# Mutating a minibinder against Mediator subunit 22

The target was Mediator of RNA polymerase II transcription subunit 22 from *Caenorhabditis briggsae*.

Target sequence: MSGNAQKKAASRSMATKKLIIDEFKRRLRDNIKSLNDNFYHIIQAAKVNPDDNAFKNQTGKMTEFYTIKNEMAVRAQLMVRASDELLRLTTDLKEFLILHDFHFLTHNIKQAESQCEDTLRQQSHLHQALDTDVSNMLFALEEEIADNFFLGH

Starting binder: DDPDFLQIVLDFLREVLEEVGGSTPIAKGMPAFRKRIKEVLGNLKEVFGILAPILNPEQQEQLDELADMRQEIYDVIDAAD

In silico complex, binder last:
Amino acid sequence: MSGNAQKKAASRSMATKKLIIDEFKRRLRDNIKSLNDNFYHIIQAAKVNPDDNAFKNQTGKMTEFYTIKNEMAVRAQLMVRASDELLRLTTDLKEFLILHDFHFLTHNIKQAESQCEDTLRQQSHLHQALDTDVSNMLFALEEEIADNFFLGH
Amino acid sequence: DDPDFLQIVLDFLREVLEEVGGSTPIAKGMPAFRKRIKEVLGNLKEVFGILAPILNPEQQEQLDELADMRQEIYDVIDAAD
Repeated sequence: MSGNAQKKAASRSMATKKLIIDEFKRRLRDNIKSLNDNFYHIIQAAKVNPDDNAFKNQTGKMTEFYTIKNEMAVRAQLMVRASDELLRLTTDLKEFLILHDFHFLTHNIKQAESQCEDTLRQQSHLHQALDTDVSNMLFALEEEIADNFFLGH
Repeated sequence: DDPDFLQIVLDFLREVLEEVGGSTPIAKGMPAFRKRIKEVLGNLKEVFGILAPILNPEQQEQLDELADMRQEIYDVIDAAD
């Protein structure tokens, strides 16, 4: 029973982890696309090399010059914002890995208790009930964090 | 603890570093952007520290390569300051 249930739980946990990483990959792609698109437009706008001397005598061209400068400034701000989102992505990844390590620790505690089974026979019912409750709470917490990560992002 | 999952994470970290490295020309011309990218590189260094004790030897070699990539990118961006 525990071997098959444990393998199915591990497969489902792996699938959940893959979904989380796939979401990180999507966030990365969107962020880099935003960075590249805005940078490309800044470069193209800079290639329209306004000749300040030529523009001093034409009101329409002076308006176009300021419009181009304003576009470049807005796009630069969007790139800084995209880099903030990238920073959040790496912070979220770090937090996800820390929480995964907590689940690994719980697994090691469960294994150690199994190895000590012979020495705690008279306390086995209480010990087993506590171990099951702790494992269920941690497993439920991991599932809740995974759900909240997708929803709260 | 799962070598297959850890490999997926390493592959993703390589993707992140390749994209961050491609942003190096942008970072040179934009001080606010450069500051943010340095912070990203700092977070990646912390992620490497979390992963290092649980990687197998082949994966540790991959992490060392990523750490070298991170440091090279950081040095280029830091030199622009």

Nothing here was measured experimentally; all structures and binding effects are computational predictions.

## Binder helices 1 and 2 and their connecting loop

The first candidate carried glutamate in place of Asp4 and isoleucine in place of Val47, and predicted binding improved. On helix 1, the longer Glu4 packed against target Met14 and formed a salt bridge with Lys18. On helix 2, Ile47 kept target Lys94 and added Leu93. Either mutation could have been responsible, and both entered the baseline, the best design so far.

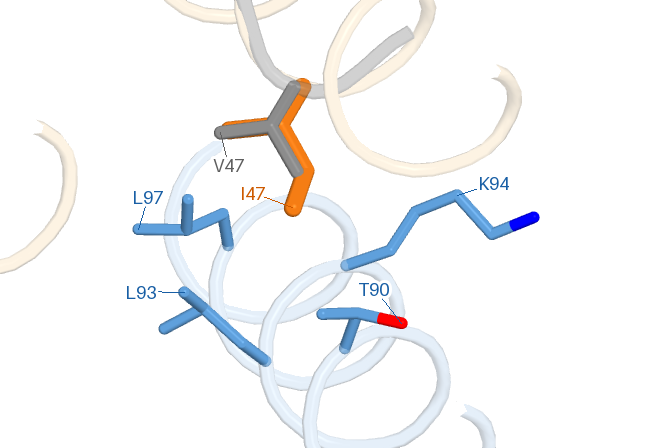
Isoleucine (orange) in place of Val47 (gray), with target Thr90, Leu93, Lys94 and Leu97 in blue. Throughout, dashed lines are the polar contacts of just the one model drawn; a bond that most other predictions lack is treated as absent in the text.

With asparagine in place of Met30, the binder's modelled hold loosened sharply. This loop methionine had rested against target Ala76 and Met79, a nonpolar patch that probably suited a short amide less well. The candidate could not be placed reliably on the target.

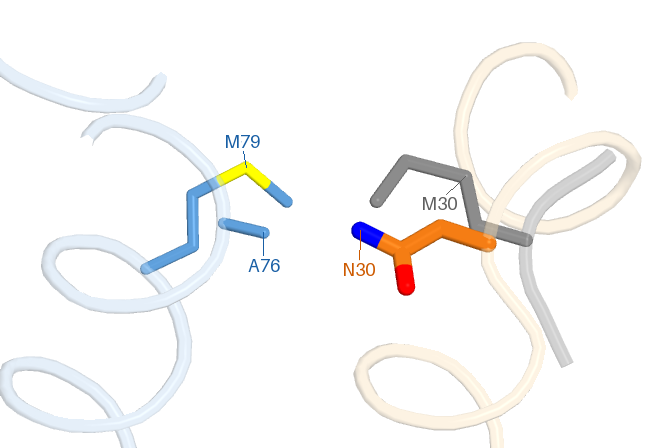
Asparagine in place of Met30 near target Ala76 and Met79, with the old binder overlaid on the new pose.

Introduced together, alanine in place of Glu4 and tryptophan in place of Phe12 were a large setback for predicted binding. No dependable pose emerged. Alanine could not keep the salt bridge, and tryptophan may have overfilled the space among target Phe24, Lys25, Leu28, Leu89 and Leu93.

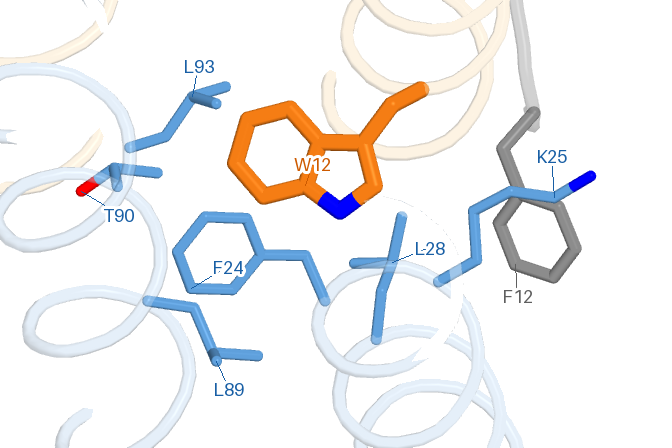
Tryptophan in place of Phe12, among target Phe24, Leu28, Leu89 and Leu93.

Relative to the baseline, glutamine in place of Ile50 greatly weakened the computed association. Ile50, on helix 2, had lain against target Ile98. The new pose was uncertain, but the result suggested that this contact needed a nonpolar partner.

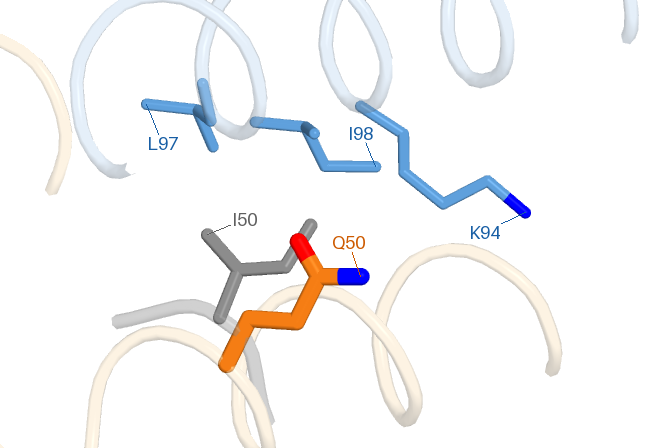
Glutamine in place of Ile50, near target Lys94, Leu97 and Ile98.

Calculations indicated that asparagine in place of Met30, valine in place of Phe33 and glycine in place of Glu39 were together roughly neutral toward complex formation. Asn30 only grazed target Ala76 and Val80, and Gly39 nearly lost target Leu87, while Val33 traded target Leu35 for Val80. The accompanying mutations apparently offset the asparagine's cost, but the baseline stood.

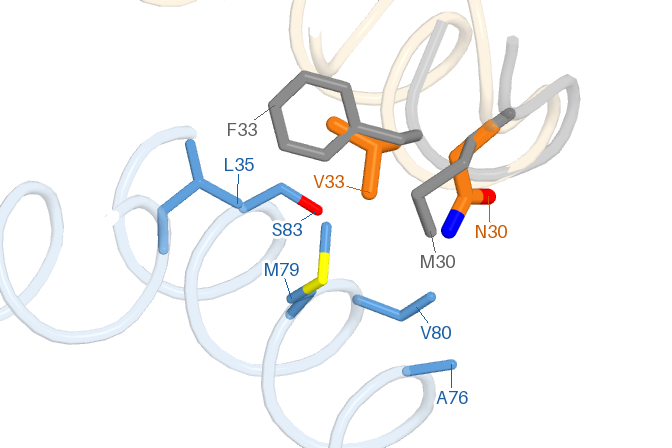
Valine in place of Phe33 and asparagine in place of Met30, near target Ala76, Met79 and Val80.

## The binder's N-terminal end

The predicted affinity conferred by valine in place of Asp2 trailed that of the baseline. Aspartate had only brushed target Met14, whereas valine engaged Met14, Leu105 and Ile109. However, binder Glu4, Ile8 and Ile26 lost contacts, so the added packing may have unsettled helix 1.

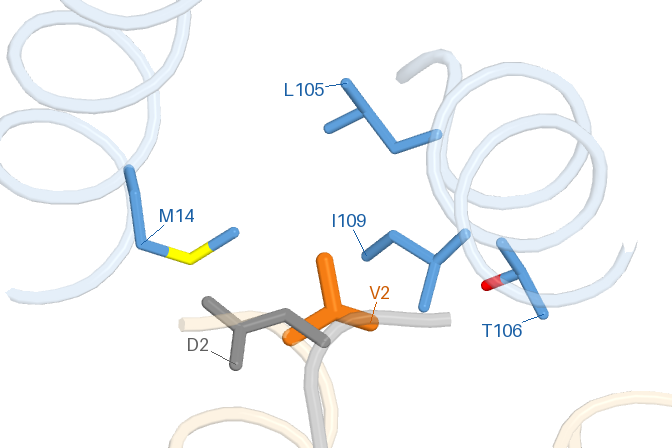
Valine in place of Asp2, near target Met14, Leu105 and Ile109.

For tryptophan in place of Glu4, the prediction was weaker binding. The ring lay against target Met14 and Lys18 but gave up the salt bridge, suggesting that bulk was a poor substitute for charge here.

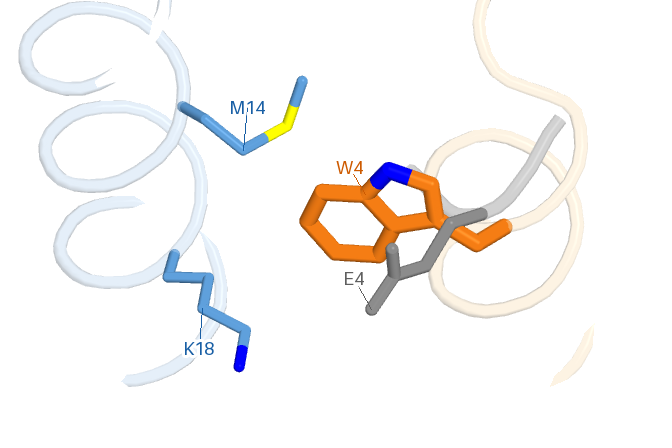
Tryptophan in place of Glu4, beside target Met14 and Lys18.

## The middle of the interface

With glutamate in place of Ala32, alanine in place of Arg36 and aspartate in place of Ala80, the modelled hold loosened greatly. Ala36 lost the salt bridge to target Asp84, and Glu32 scarcely reached target Val80, where alanine had packed. Binder position 80, on helix 3, made no lasting contact either way, so the helix 2 mutations were the likelier causes.

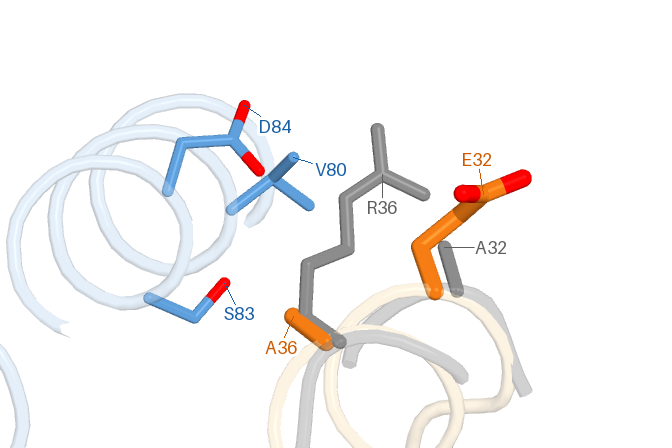
Alanine in place of Arg36 and glutamate in place of Ala32, near target Val80, Ser83 and Asp84.

Introduced into the baseline, leucine in place of Ser23, alanine in place of Gly29 and glycine in place of Glu39 were a slight improvement for predicted binding. Serine had hardly met target Leu35, while leucine covered both Ile32 and Leu35, a plausible hydrophobic gain. Ala29 made no steady contact, and Gly39 largely released target Leu87. All three mutations were carried forward.

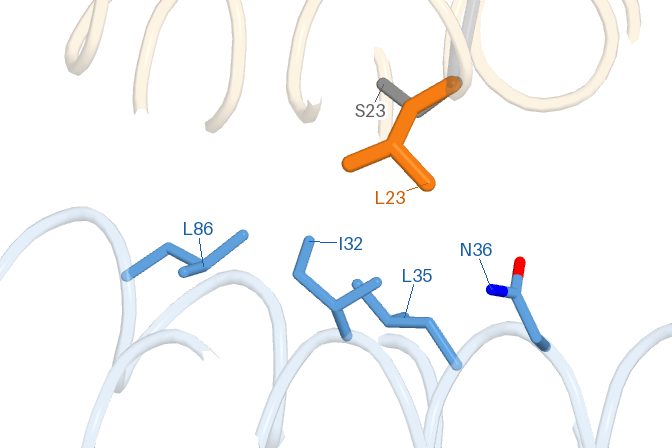
Leucine in place of Ser23, near target Ile32 and Leu35.

Relative to this new baseline, valine in place of Gly39, phenylalanine in place of Val40 and valine in place of Ile47 hardly altered the computed association. Val39 reached target Leu87 and Phe40 added target Thr90, but Val47 lost target Leu97. Gains and losses along helix 2 may have cancelled.

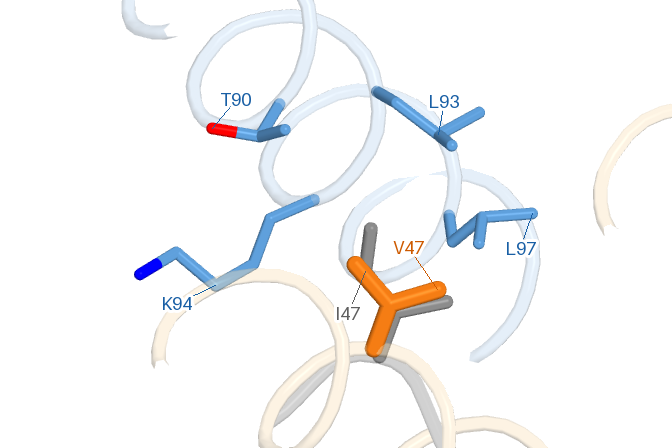
Valine in place of Ile47, near target Leu93, Lys94 and Leu97.

Calculations indicated that valine in place of Phe33, now alone, slightly favored complex formation. Valine kept target Leu35 and Ser83 and added Met79 and Val80, while binder Ile26 regained target Leu35. The smaller side chain perhaps let the helices settle closer together. It joined the baseline.

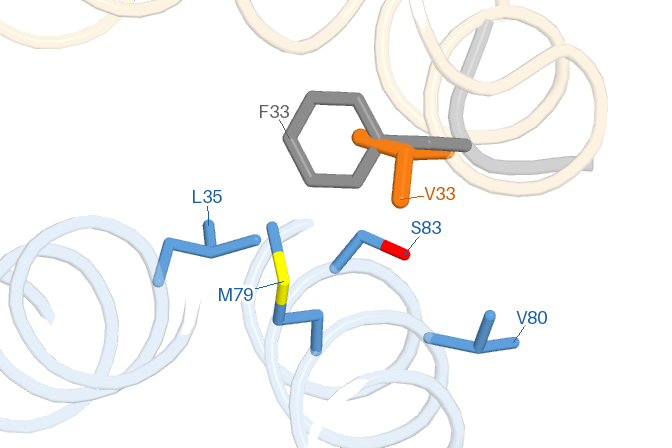
Valine in place of Phe33, among target Leu35, Met79, Val80 and Ser83.

The expected affinity with tyrosine in place of Met30 and phenylalanine in place of Gly39 about equalled the baseline's. Tyrosine kept target Ala76 and Met79 and added Val80, while phenylalanine reached target Leu87. Binder Ala32 and Val33 both lost target Val80, so the rings seemed mainly to redistribute packing.

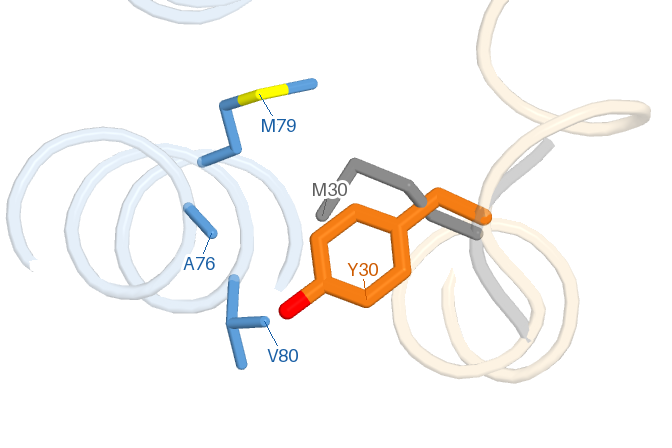
Tyrosine in place of Met30, near target Ala76, Met79 and Val80.

## Polar contacts and the packing beside them

For serine in place of Asp1, glutamate in place of Ile8 and asparagine in place of Met30, predicted binding was essentially unchanged. Ser1 met target Phe104. Glu8 left target Ile21 and paired with Lys18, which lost its bridge to binder Glu4. Asn30 made little contact, yet was again tolerated alongside Val33, hinting that its cost depended on that neighbor.

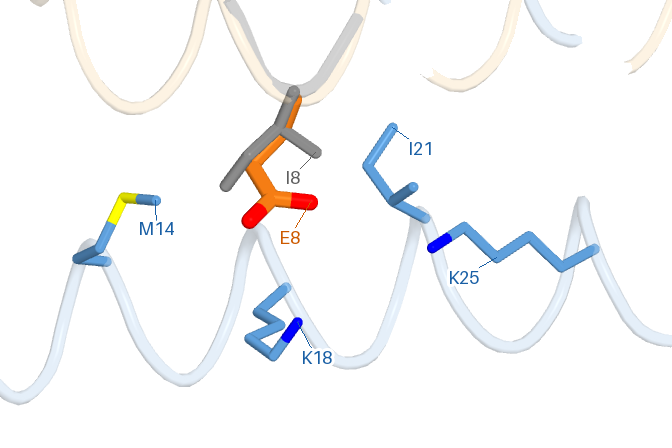
Glutamate in place of Ile8, near target Lys18 and Ile21.

With serine in place of Asp1 and aspartate in place of Glu46, the modelled hold stayed about the same. Ser1 merely skimmed target Lys17 and Asp101. Asp46 preserved the salt bridge to target Lys94, so either acid seemed long enough.

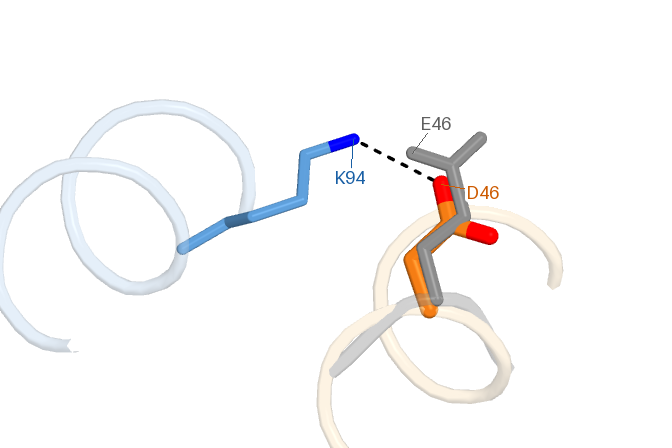
Aspartate in place of Glu46, beside target Lys94.

Introduced into helix 1, tyrosine in place of Glu19 was a neutral change for predicted binding. It retained target Leu28 and Ile32 and added Arg29, which also paired with binder Glu15. The contacts did not explain the lack of benefit.

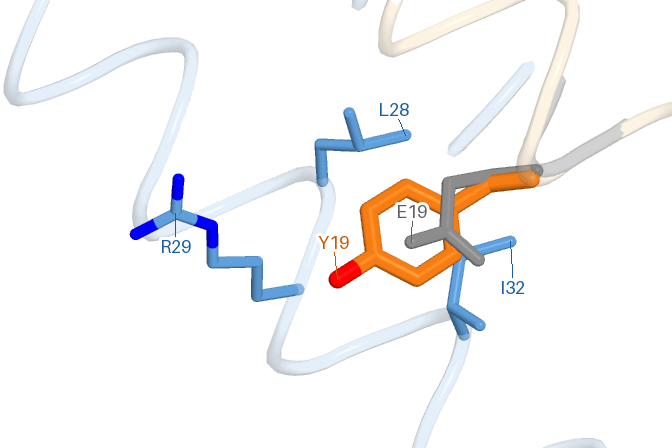
Tyrosine in place of Glu19, near target Leu28, Arg29 and Ile32.

Relative to the baseline, tryptophan in place of Val9, glutamate in place of Ile47 and asparagine in place of Ile54 left the computed association much as it was. Trp9 spread beyond target Leu97 to Ile21, Phe24, Leu93 and Phe96. Glu47 still lay against target Leu93 and Lys94, and Asn54 made new hydrogen bonds to target Asp101 and Asn108. Losses at binder Glu4 and Phe5 may have offset the gains.

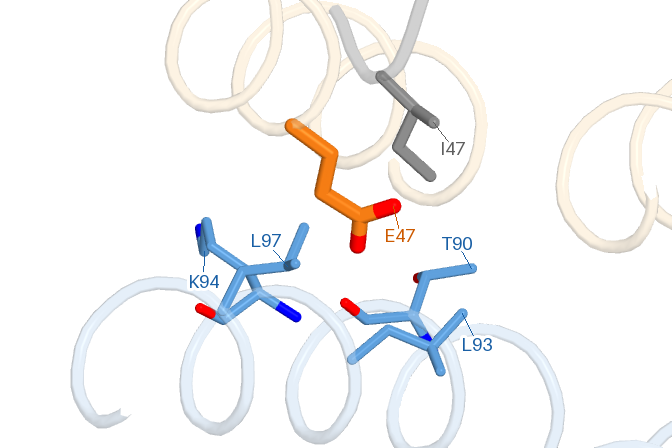
Glutamate in place of Ile47, near target Leu93, Lys94 and Leu97.

Calculations indicated that aspartate in place of Ile8, isoleucine in place of Val16 and isoleucine in place of Leu23 were about neutral toward complex formation. Asp8 exchanged packing for a salt bridge to target Lys18, possibly an even trade. Ile16 stayed on target Leu28, and Ile23 kept target Ile32 but lost Leu35.

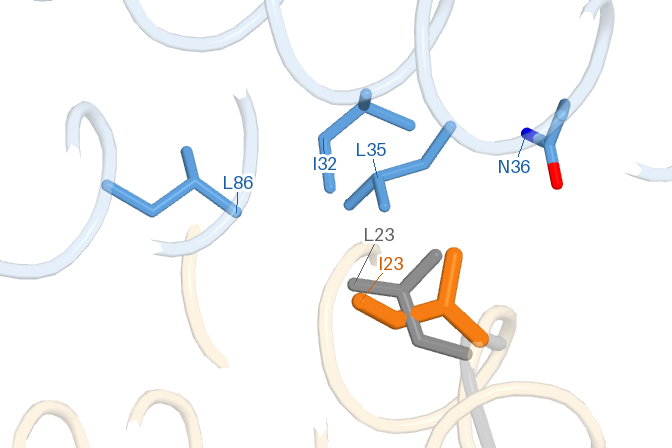
Isoleucine in place of Leu23, near target Ile32 and Leu35.

The predicted affinity with isoleucine in place of Val9, valine in place of Leu23 and aspartate in place of Asn43 roughly matched the baseline's. Ile9 added target Ile21, and Val23 kept target Ile32 and Leu35. Asp43 preserved hydrogen bonds to target Thr90 and Thr91 and met Lys94 through a salt bridge, apparently serving much as asparagine had.

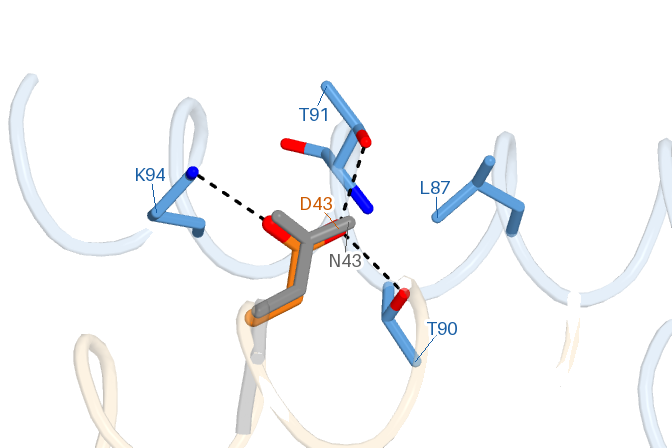
Aspartate in place of Asn43, near target Thr90, Thr91 and Lys94.

For glutamate in place of Ile26, alanine in place of Arg36 and aspartate in place of Asn43, the prediction was weaker binding. Glu26 lost target Leu35 and brought charge against nonpolar Phe39 and Met79. Ala36 lost the bridge to target Asp84, and binder Val33 shed much of its packing. Asp43 bonded as in the preceding candidate, casting suspicion on the other two mutations.

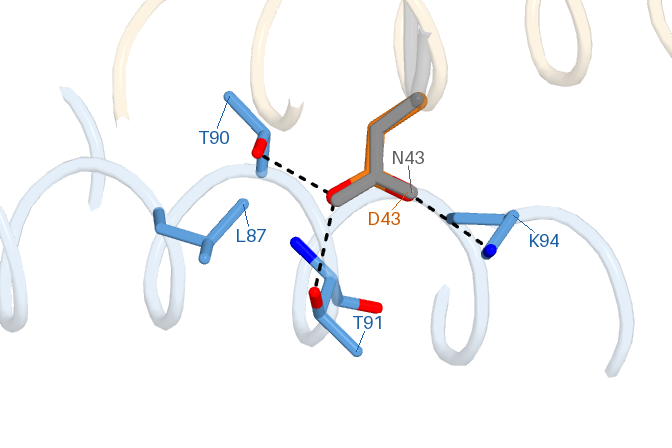
Aspartate in place of Asn43 near target Thr90, Thr91 and Lys94, with the old binder overlaid on the new pose.

## The whole interface

The best design carried Glu4, Leu23, Ala29, Val33, Gly39 and Ile47. It was predicted to bind far better than the start, through a confidently modelled interface.

Final sequence: DDPEFLQIVLDFLREVLEEVGGLTPIAKAMPAVRKRIKGVLGNLKEIFGILAPILNPEQQEQLDELADMRQEIYDVIDAAD

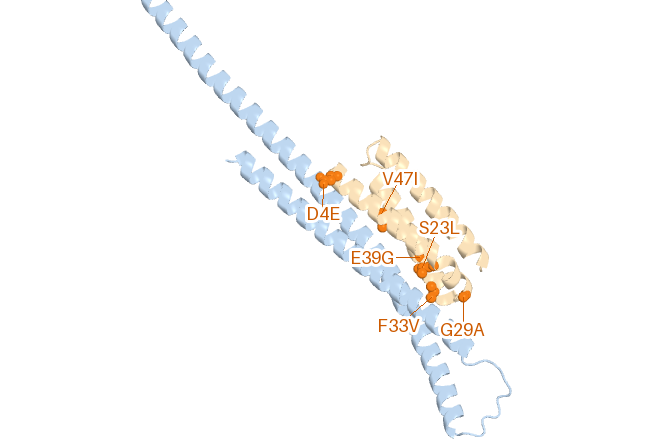
The final complex, with the target pale blue, the binder pale orange and side chains changed from the start as orange spheres.

The predictions favored a hydrophobic face spanning binder helices 1 and 2. It set Phe5 against target Ile21 and Phe96, Phe12 among target Phe24, Leu28 and Leu93, and aliphatic residues at binder positions 23 and 26 over target Ile32, Leu35 and Phe39. On helix 2, compact Val33 faced target Met79 and Val80, Ile47 met target Leu93, and Ile50 met target Ile98.

Around that face, the favored designs matched the target's polar groups: an acid at binder position 4 or 8 for Lys18, arginine at 36 for Asp84, asparagine or aspartate at 43 for Thr90 and Thr91, and either acid at 46 for Lys94.

In the binder, the predictions argued against valine at 2, tryptophan at 4, glutamine at 50, and asparagine at 30 alongside Phe33. Tryptophan at 12, alanine at 36 and glutamate at 26 or 32 also looked unfavorable, although they were tested only in combinations. Extra contacts often brought no predicted gain, particularly when existing ones were lost.